Substitutions in a minibinder against a DUF2019 domain-containing protein

Target, a DUF2019 domain-containing protein: MNPRIKEIWMESLKKIETAYRKFEEAAIKHAEATETGNYTQANKSYQVIAKSARYLKETNSIKQLSKLLDSESVGVRIWAATYLLPIFERNAMQILQSIASGNNIHSLTAKMTIDEWEKGTLIL

Starting binder: QSKASRINSLAEGIAKMVKIVRKLKKEGKKEEDIKKIEEFADEVAEKFDNPELGKFHKEELLELL

A model of the two together, with the target as the first chain:
């Protein structure tokens, strides 16, 4: 393998790993911010989630988020499942339905996500 | 991405109401703060055309009190 091509490939893998880690960290913070009334931090965390997901989609790496579907963080489970709906619908929907069956503030977010997806209005 | 932003808009609204509830617990209940919670629930029901979602928000927030 050409050493220059190998270096470019390794840099791409590092950027994908960075986007994956940023997605996870921001999803944790998003749920914590929602639970504590910190709407400024929730919005900031959402921007990082969306940017990281866009990069993972652009690099055909969105499937990396499947490792996050069993996270202990409800924020990670909601956001990972949301962005996985187009390619791993059954698994993603099962996670969202499990959260939606609860009676907490994050259940509302899951219910809306399910409703938007079933209507075909959720563009991901 | 604009459609995923609607999901975050709901989360933002929830966070705003949690902040009001925390203020009510610390400083005591005020009629104006209770009214803000009720107005938020009505806005959610209208914006999403879903009265059960608005009712659920109201009940969840009031239970934190």

Every structure and binding outcome here comes from computation, and none has been measured.

Q: What happens when the starting binder takes p.Lys3Leu, p.Arg6Asn, p.Asn8Ile and p.Arg22His?

A: Predicted binding is weaker. Three positions in the binder's first helix lose their target partners: position 3 leaves Leu122 and Ile123, position 6 loses a salt bridge to Glu116, and position 8 loses hydrogen bonds to His30 and Asn43. Binder His22 still reaches target Thr36. The lost polar bonds may be the cost, but no substitution is isolated.

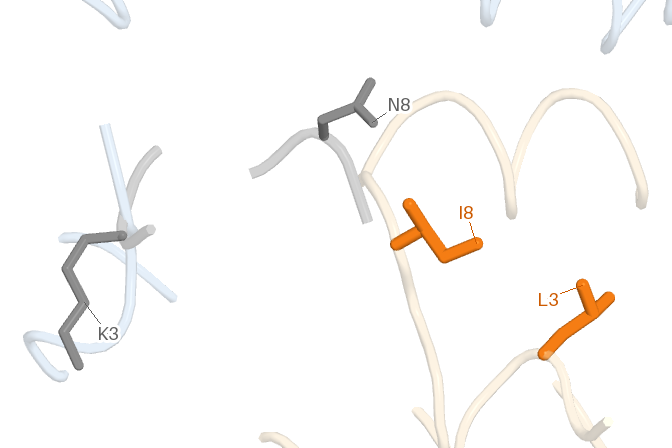
With old side chains gray, new ones orange and target residues blue in close-ups, this overlay shows p.Asn8Ile and p.Lys3Leu, with no target residue near enough to draw. Each close-up shows one of several predicted models, with close polar atoms joined by dashes; the discussion ignores those that don't recur across predictions.

Q: How does the starting binder fare with p.Ile7Thr and p.Val18Arg?

A: It is predicted to bind more weakly. Binder Ile7 lay against target Trp79, Thr113 and Leu122, and binder Val18 against target Thr36 and Gly37. Polar replacements may suit these sites poorly, but the variant cannot be placed reliably.

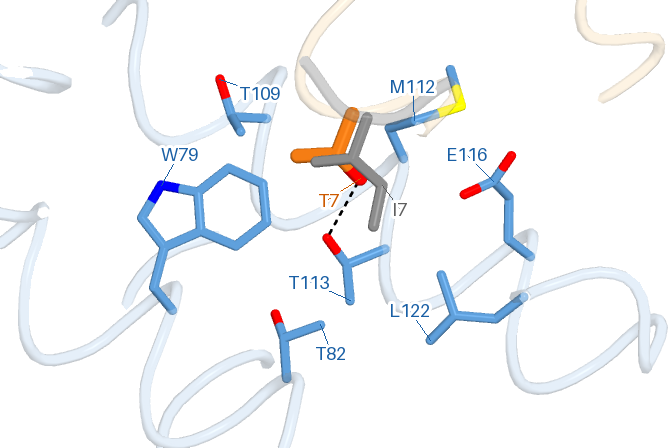
Here p.Ile7Thr appears among target residues including Trp79, Thr113 and Leu122.

Q: What does p.Leu53Ala do?

A: Predicted binding strengthens, making this the running best. Neither side chain, in the binder's third helix, touches the target steadily, so the contacts do not explain the gain.

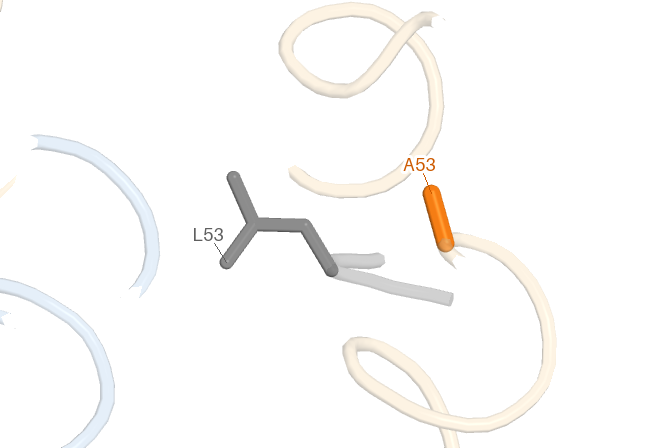
An overlay shows p.Leu53Ala, with no target residue in range.

Q: What follows from p.Ser5Thr, p.Arg6Glu, p.Glu12Lys and p.Glu63Met?

A: Predicted binding is about the same, so the running best stands. Binder Glu6 cannot form the salt bridge to target Glu116, suggesting that it is dispensable here or compensated. Binder Thr5 and Lys12 preserve hydrogen bonds to target Tyr46 and Asn43, respectively, while position 63 makes no steady contact.

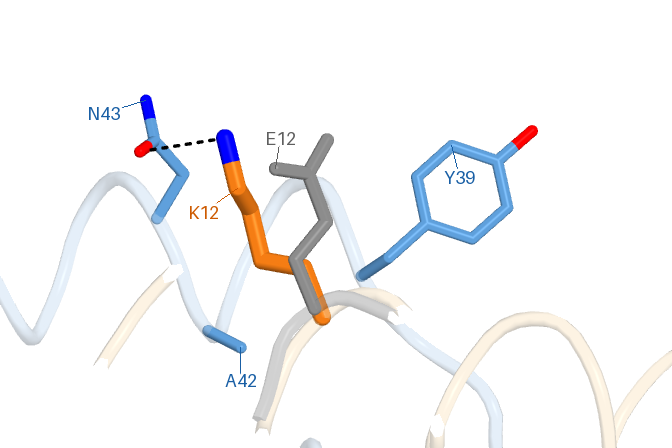
Target Tyr39, Ala42 and Asn43 are drawn with p.Glu12Lys.

Q: What about p.Ile7Trp, p.Ile14Val, p.Lys16Trp and p.Phe56Asp?

A: Modelled binding is far weaker, and no dependable pose emerges. Tryptophan may be too bulky for the site beside target Trp79, while valine may trim position 14's packing against target Thr34, Ile105 and Leu108. Neither idea is tested separately.

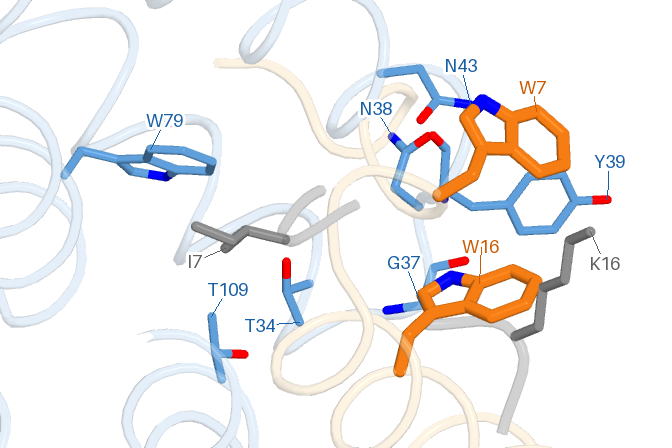
Overlaid on the earlier pose, p.Ile7Trp and p.Lys16Trp appear with target residues including Tyr39 and Trp79.

Q: What does p.Phe56Asp do alone?

A: Predicted binding holds level, and the substitution is not kept. The ring's contact with target Leu108 disappears, while binder His57 settles against target Leu108 and Lys111. This substitution alone therefore does not account for the previous drop.

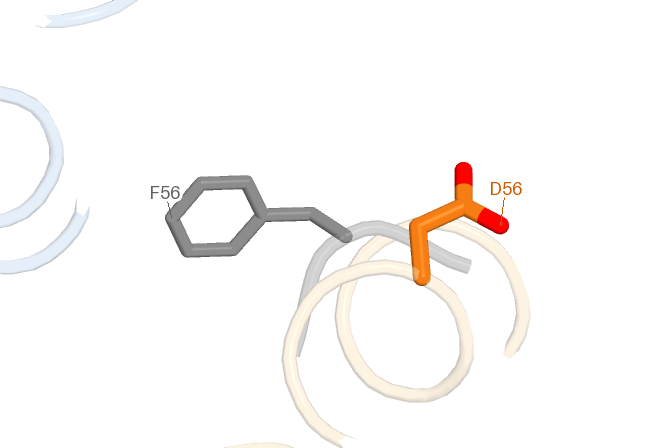
An overlay shows p.Phe56Asp, with no target residue close enough to include.

Q: How do p.Arg6His, p.Val18His, p.Asp49Tyr and p.Glu60Asn fare together?

A: Predicted binding weakens greatly, and the binder's placement becomes uncertain. The variant replaces the arginine paired with target Glu116 and the valine beside target Gly37. Both variants with a larger polar residue at position 18 fare worse, hinting at limited room, though each carries other changes.

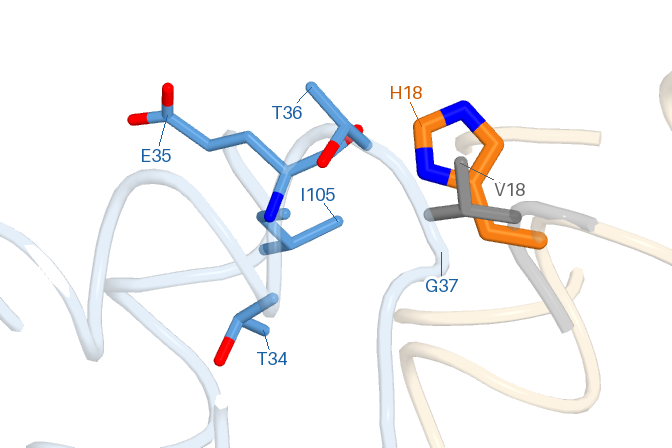
The view of p.Val18His includes target Thr36, Gly37 and Ile105.

Q: What comes of p.Lys3Leu, p.Glu12Val, p.Asp33Ala and p.Ala53Leu?

A: Predicted binding is far stronger, and all four enter the running best. Binder Leu3 keeps the backbone hydrogen bond to target Ile123 and nestles among target Thr82, Glu116, Trp117, Leu122 and Leu124, a largely nonpolar patch that plausibly suits leucine. The restored binder Leu53 now meets target Leu108, Lys111 and Met112. Binder Val12 gives up a hydrogen bond to target Asn43, and position 33 has no steady contact.

No single substitution earns the credit. Both leucines lack steady contacts in earlier designs, so their value probably depends on the surrounding sequence.

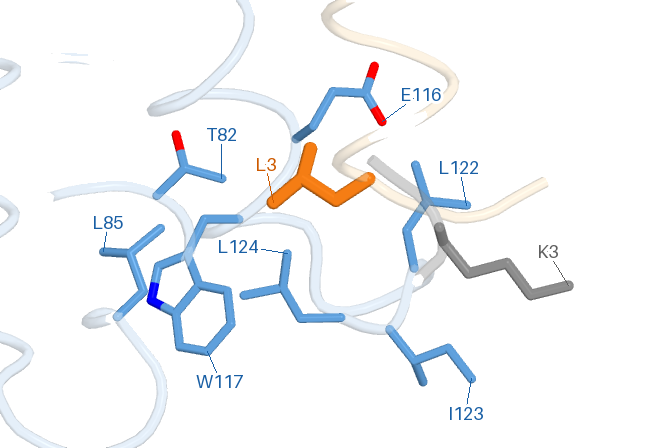
Around p.Lys3Leu are target residues including Trp117, Leu122, Ile123 and Leu124.

Q: What happens when p.Phe56Asp comes with p.His57Ala?

A: Binding is predicted to be stronger, and the pair joins the running best. Binder Asp56 trades packing against target Leu108 for a salt bridge to target Lys111. Position 57 shifts from target Asn103 to Leu108, and binder Glu60 gains a hydrogen bond to the backbone of target Asn104. The small alanine may let the third helix settle differently, but it is not tested alone.

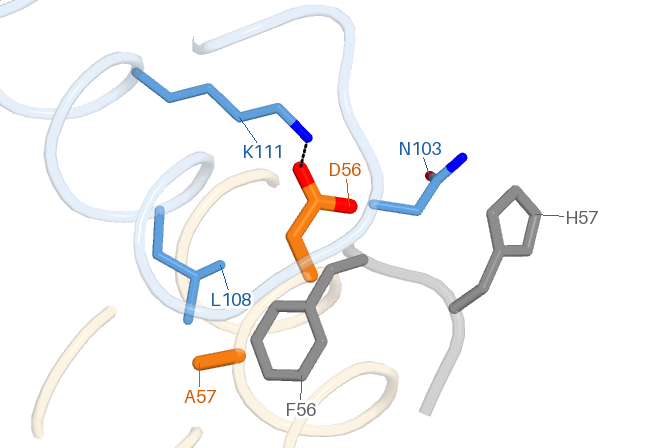
Target Asn103, Leu108 and Lys111 accompany p.Phe56Asp and p.His57Ala.

Q: What is the effect of p.Phe48Asn?

A: Predicted binding hardly moves, so binder Phe48 stays. This second-helix position loses its contact with target Met112 but keeps its backbone hydrogen bond to target Lys119, suggesting that the ring contributes little.

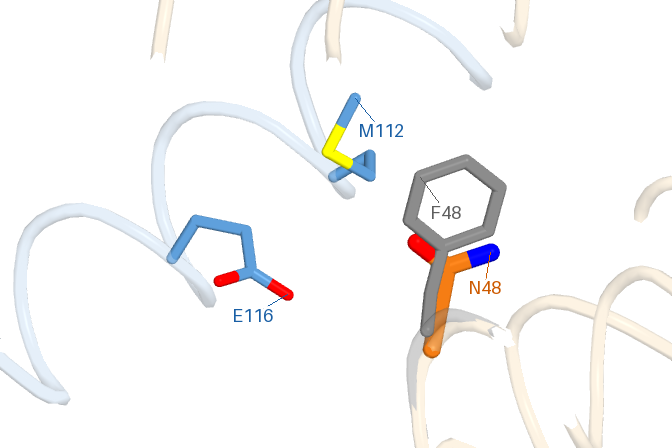
Here p.Phe48Asn is shown with target Met112 and Glu116.

Q: How does the running best respond to p.Ser5Asn, p.Arg6Phe, p.Val12Leu and p.Ala15Ser?

A: Its predicted binding weakens. Binder Asn5 adds a hydrogen bond to target Tyr46, binder Leu12 rests against target Tyr39, Ala42 and Asn43, and binder Ser15 bonds to the target backbone around Thr34 and Asn38. However, the salt bridge to target Glu116 goes, and binder Ile7 and Ile14 each lose some packing. Burying a hydroxyl means stripping away water, a cost the new bonds may not repay.

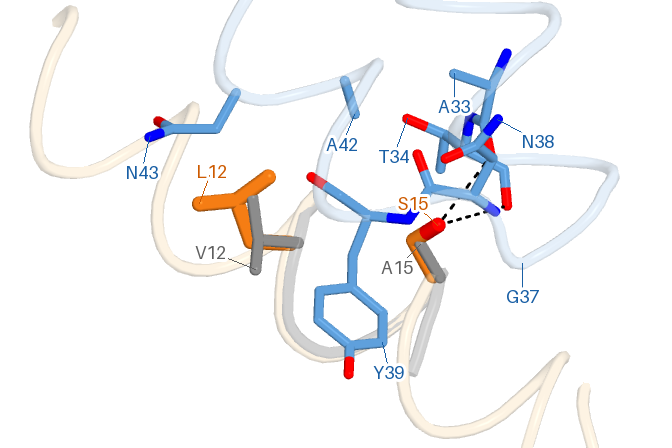
Both p.Ala15Ser and p.Val12Leu appear with target residues including Thr34, Tyr39 and Asn43.

Q: And p.Ala15Arg by itself?

A: Computed binding is far weaker. Binder Ala15 fits against target Thr34, Gly37 and Tyr39. Arginine loses the tyrosine contact, while binder Ile14 and Val18 come away from target Thr34 and Gly37, respectively. A long, charged side chain probably pries the helix from a surface that a methyl group fits closely.

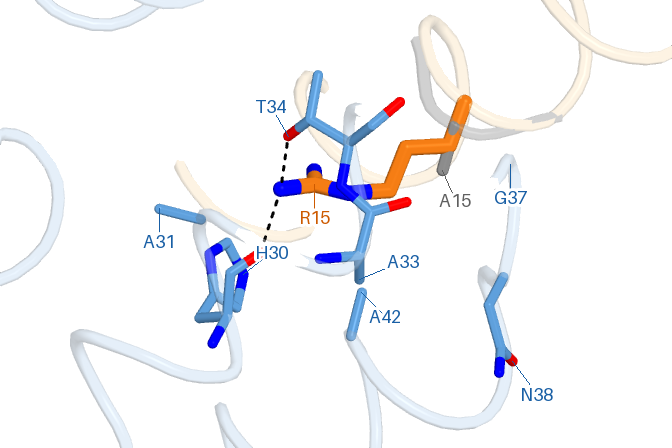
The view of p.Ala15Arg includes target His30, Thr34 and Gly37.

Q: What does p.Phe48Tyr change?

A: Predicted binding is essentially unchanged, and the variant is set aside. Tyrosine retains both the contact with target Met112 and the backbone bond to target Lys119, consistent with a tolerant position.

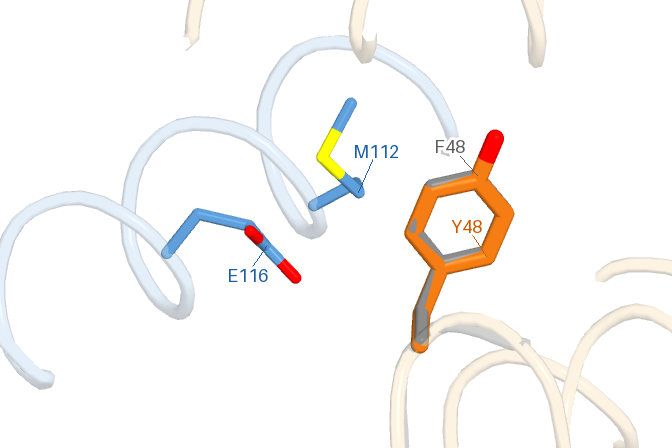
Target Met112 and Glu116 are drawn beside p.Phe48Tyr.

Q: How does p.Lys16Arg compare?

A: It roughly matches the running best in predicted binding and is not adopted. Either side chain lies against target Tyr39, as might be expected of two long, positive residues.

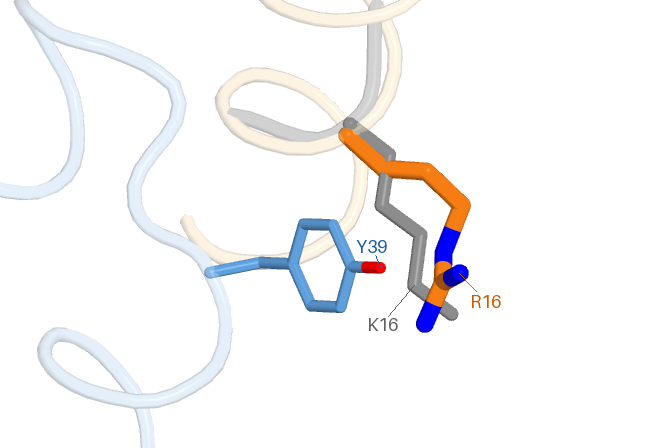
Here p.Lys16Arg appears with target Tyr39.

Q: What results from p.Asp56Glu?

A: Modelled binding is similar, so binder Asp56 remains. Glutamate keeps the salt bridge to target Lys111 and adds some packing there. Either acid apparently reaches the lysine.

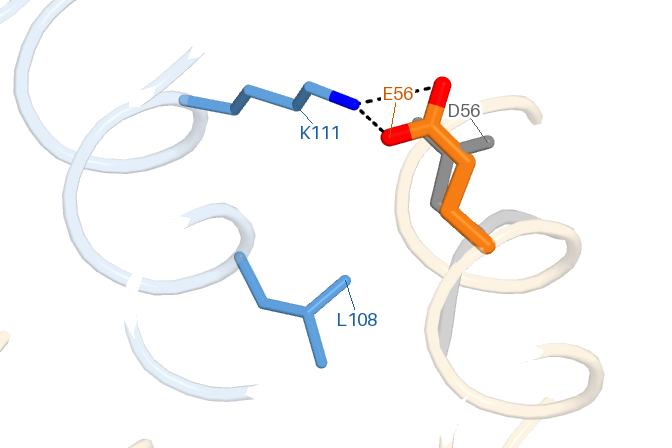
Target Leu108 and Lys111 are shown with p.Asp56Glu.

Q: What about p.Glu60Gln?

A: Predicted binding stays level, leaving the running best as it is. Glutamine keeps the contacts with target Asn103, Asn104 and Leu108, including the hydrogen bond, so the charge seems unnecessary.

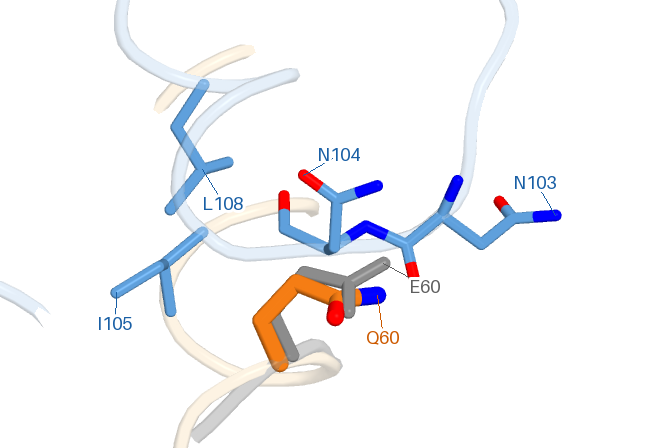
Around p.Glu60Gln are target Asn103, Asn104, Ile105 and Leu108.

Q: How does p.Ile7Leu fare?

A: There is little change in predicted binding, and binder Ile7 is retained. Leucine still touches target Trp79, Thr82 and Met112, exchanging Thr113 for Ile78 and Thr109. The site seems to accept either nonpolar shape of this size.

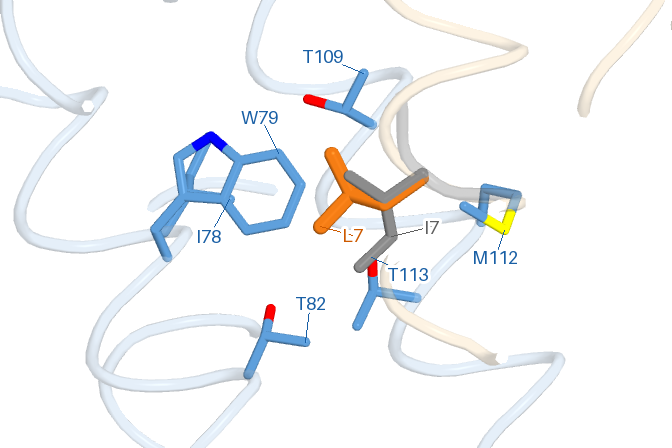
The view of p.Ile7Leu includes target Ile78, Trp79, Thr82 and Met112.

Q: What follows from p.Asp49His?

A: Predicted binding is comparable, and the substitution is dropped. This binder loop residue bonds to target Lys119 through its backbone, which histidine supplies equally well.

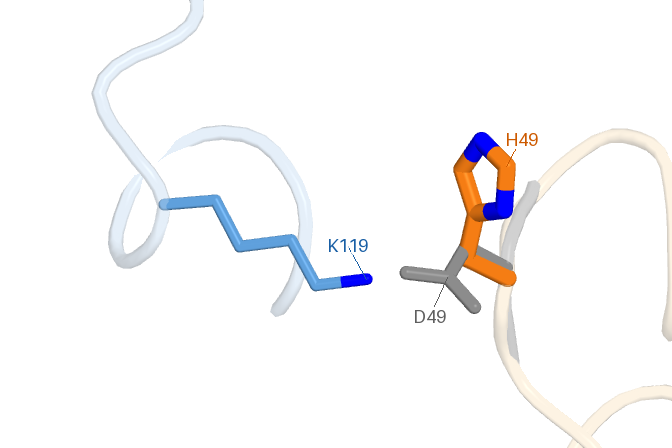
Target Lys119 is drawn with p.Asp49His.

Q: What does p.Lys19Glu do?

A: Expected binding is much the same, so binder Lys19 stays. Lysine rests on target Gly37, whereas glutamate only grazes target Gly37 and Tyr39. Tolerance of a charge reversal suggests a peripheral position.

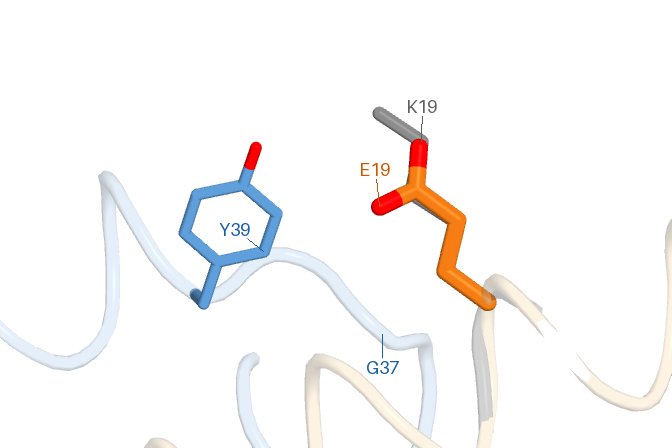
Here p.Lys19Glu appears with target Gly37 and Tyr39.

The best design overall is: QSLASRINSLAVGIAKMVKIVRKLKKEGKKEEAIKKIEEFADEVAEKFDNPELGKDAKEELLELL

It differs from the start by p.Lys3Leu, p.Glu12Val, p.Asp33Ala, p.Phe56Asp and p.His57Ala. Its predicted binding is far stronger, and its interface is modelled with confidence.

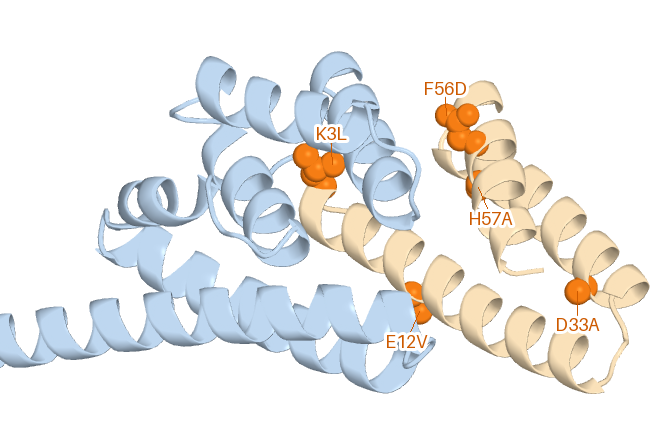
The whole complex shows the target in pale blue, the binder in pale orange and side chains that differ from the start as orange spheres.

Against this target, the predictions favor a first helix with medium-sized nonpolar side chains: leucine at position 3 by target Leu122 and Leu124, isoleucine or leucine at 7 by target Trp79, and isoleucine at 14 by target Ile105 and Leu108. Compact binder Ala15 and Val18 face target Gly37, while binder Asn8 hydrogen-bonds to target His30 and Asn43, and binder Arg6 pairs with target Glu116.

In the third helix, they favor binder Leu53 and Ala57 against target Leu108, together with an acid at 56 for target Lys111. Binder positions 16, 19, 48, 49 and 60 tolerate the single substitutions tried. The clearest thing to avoid is a large, charged residue at 15. With less certainty, since they come in combinations, the predictions also disfavor polar or very bulky residues at 7, large polar ones at 18, and losing the hydrogen bonds at 8.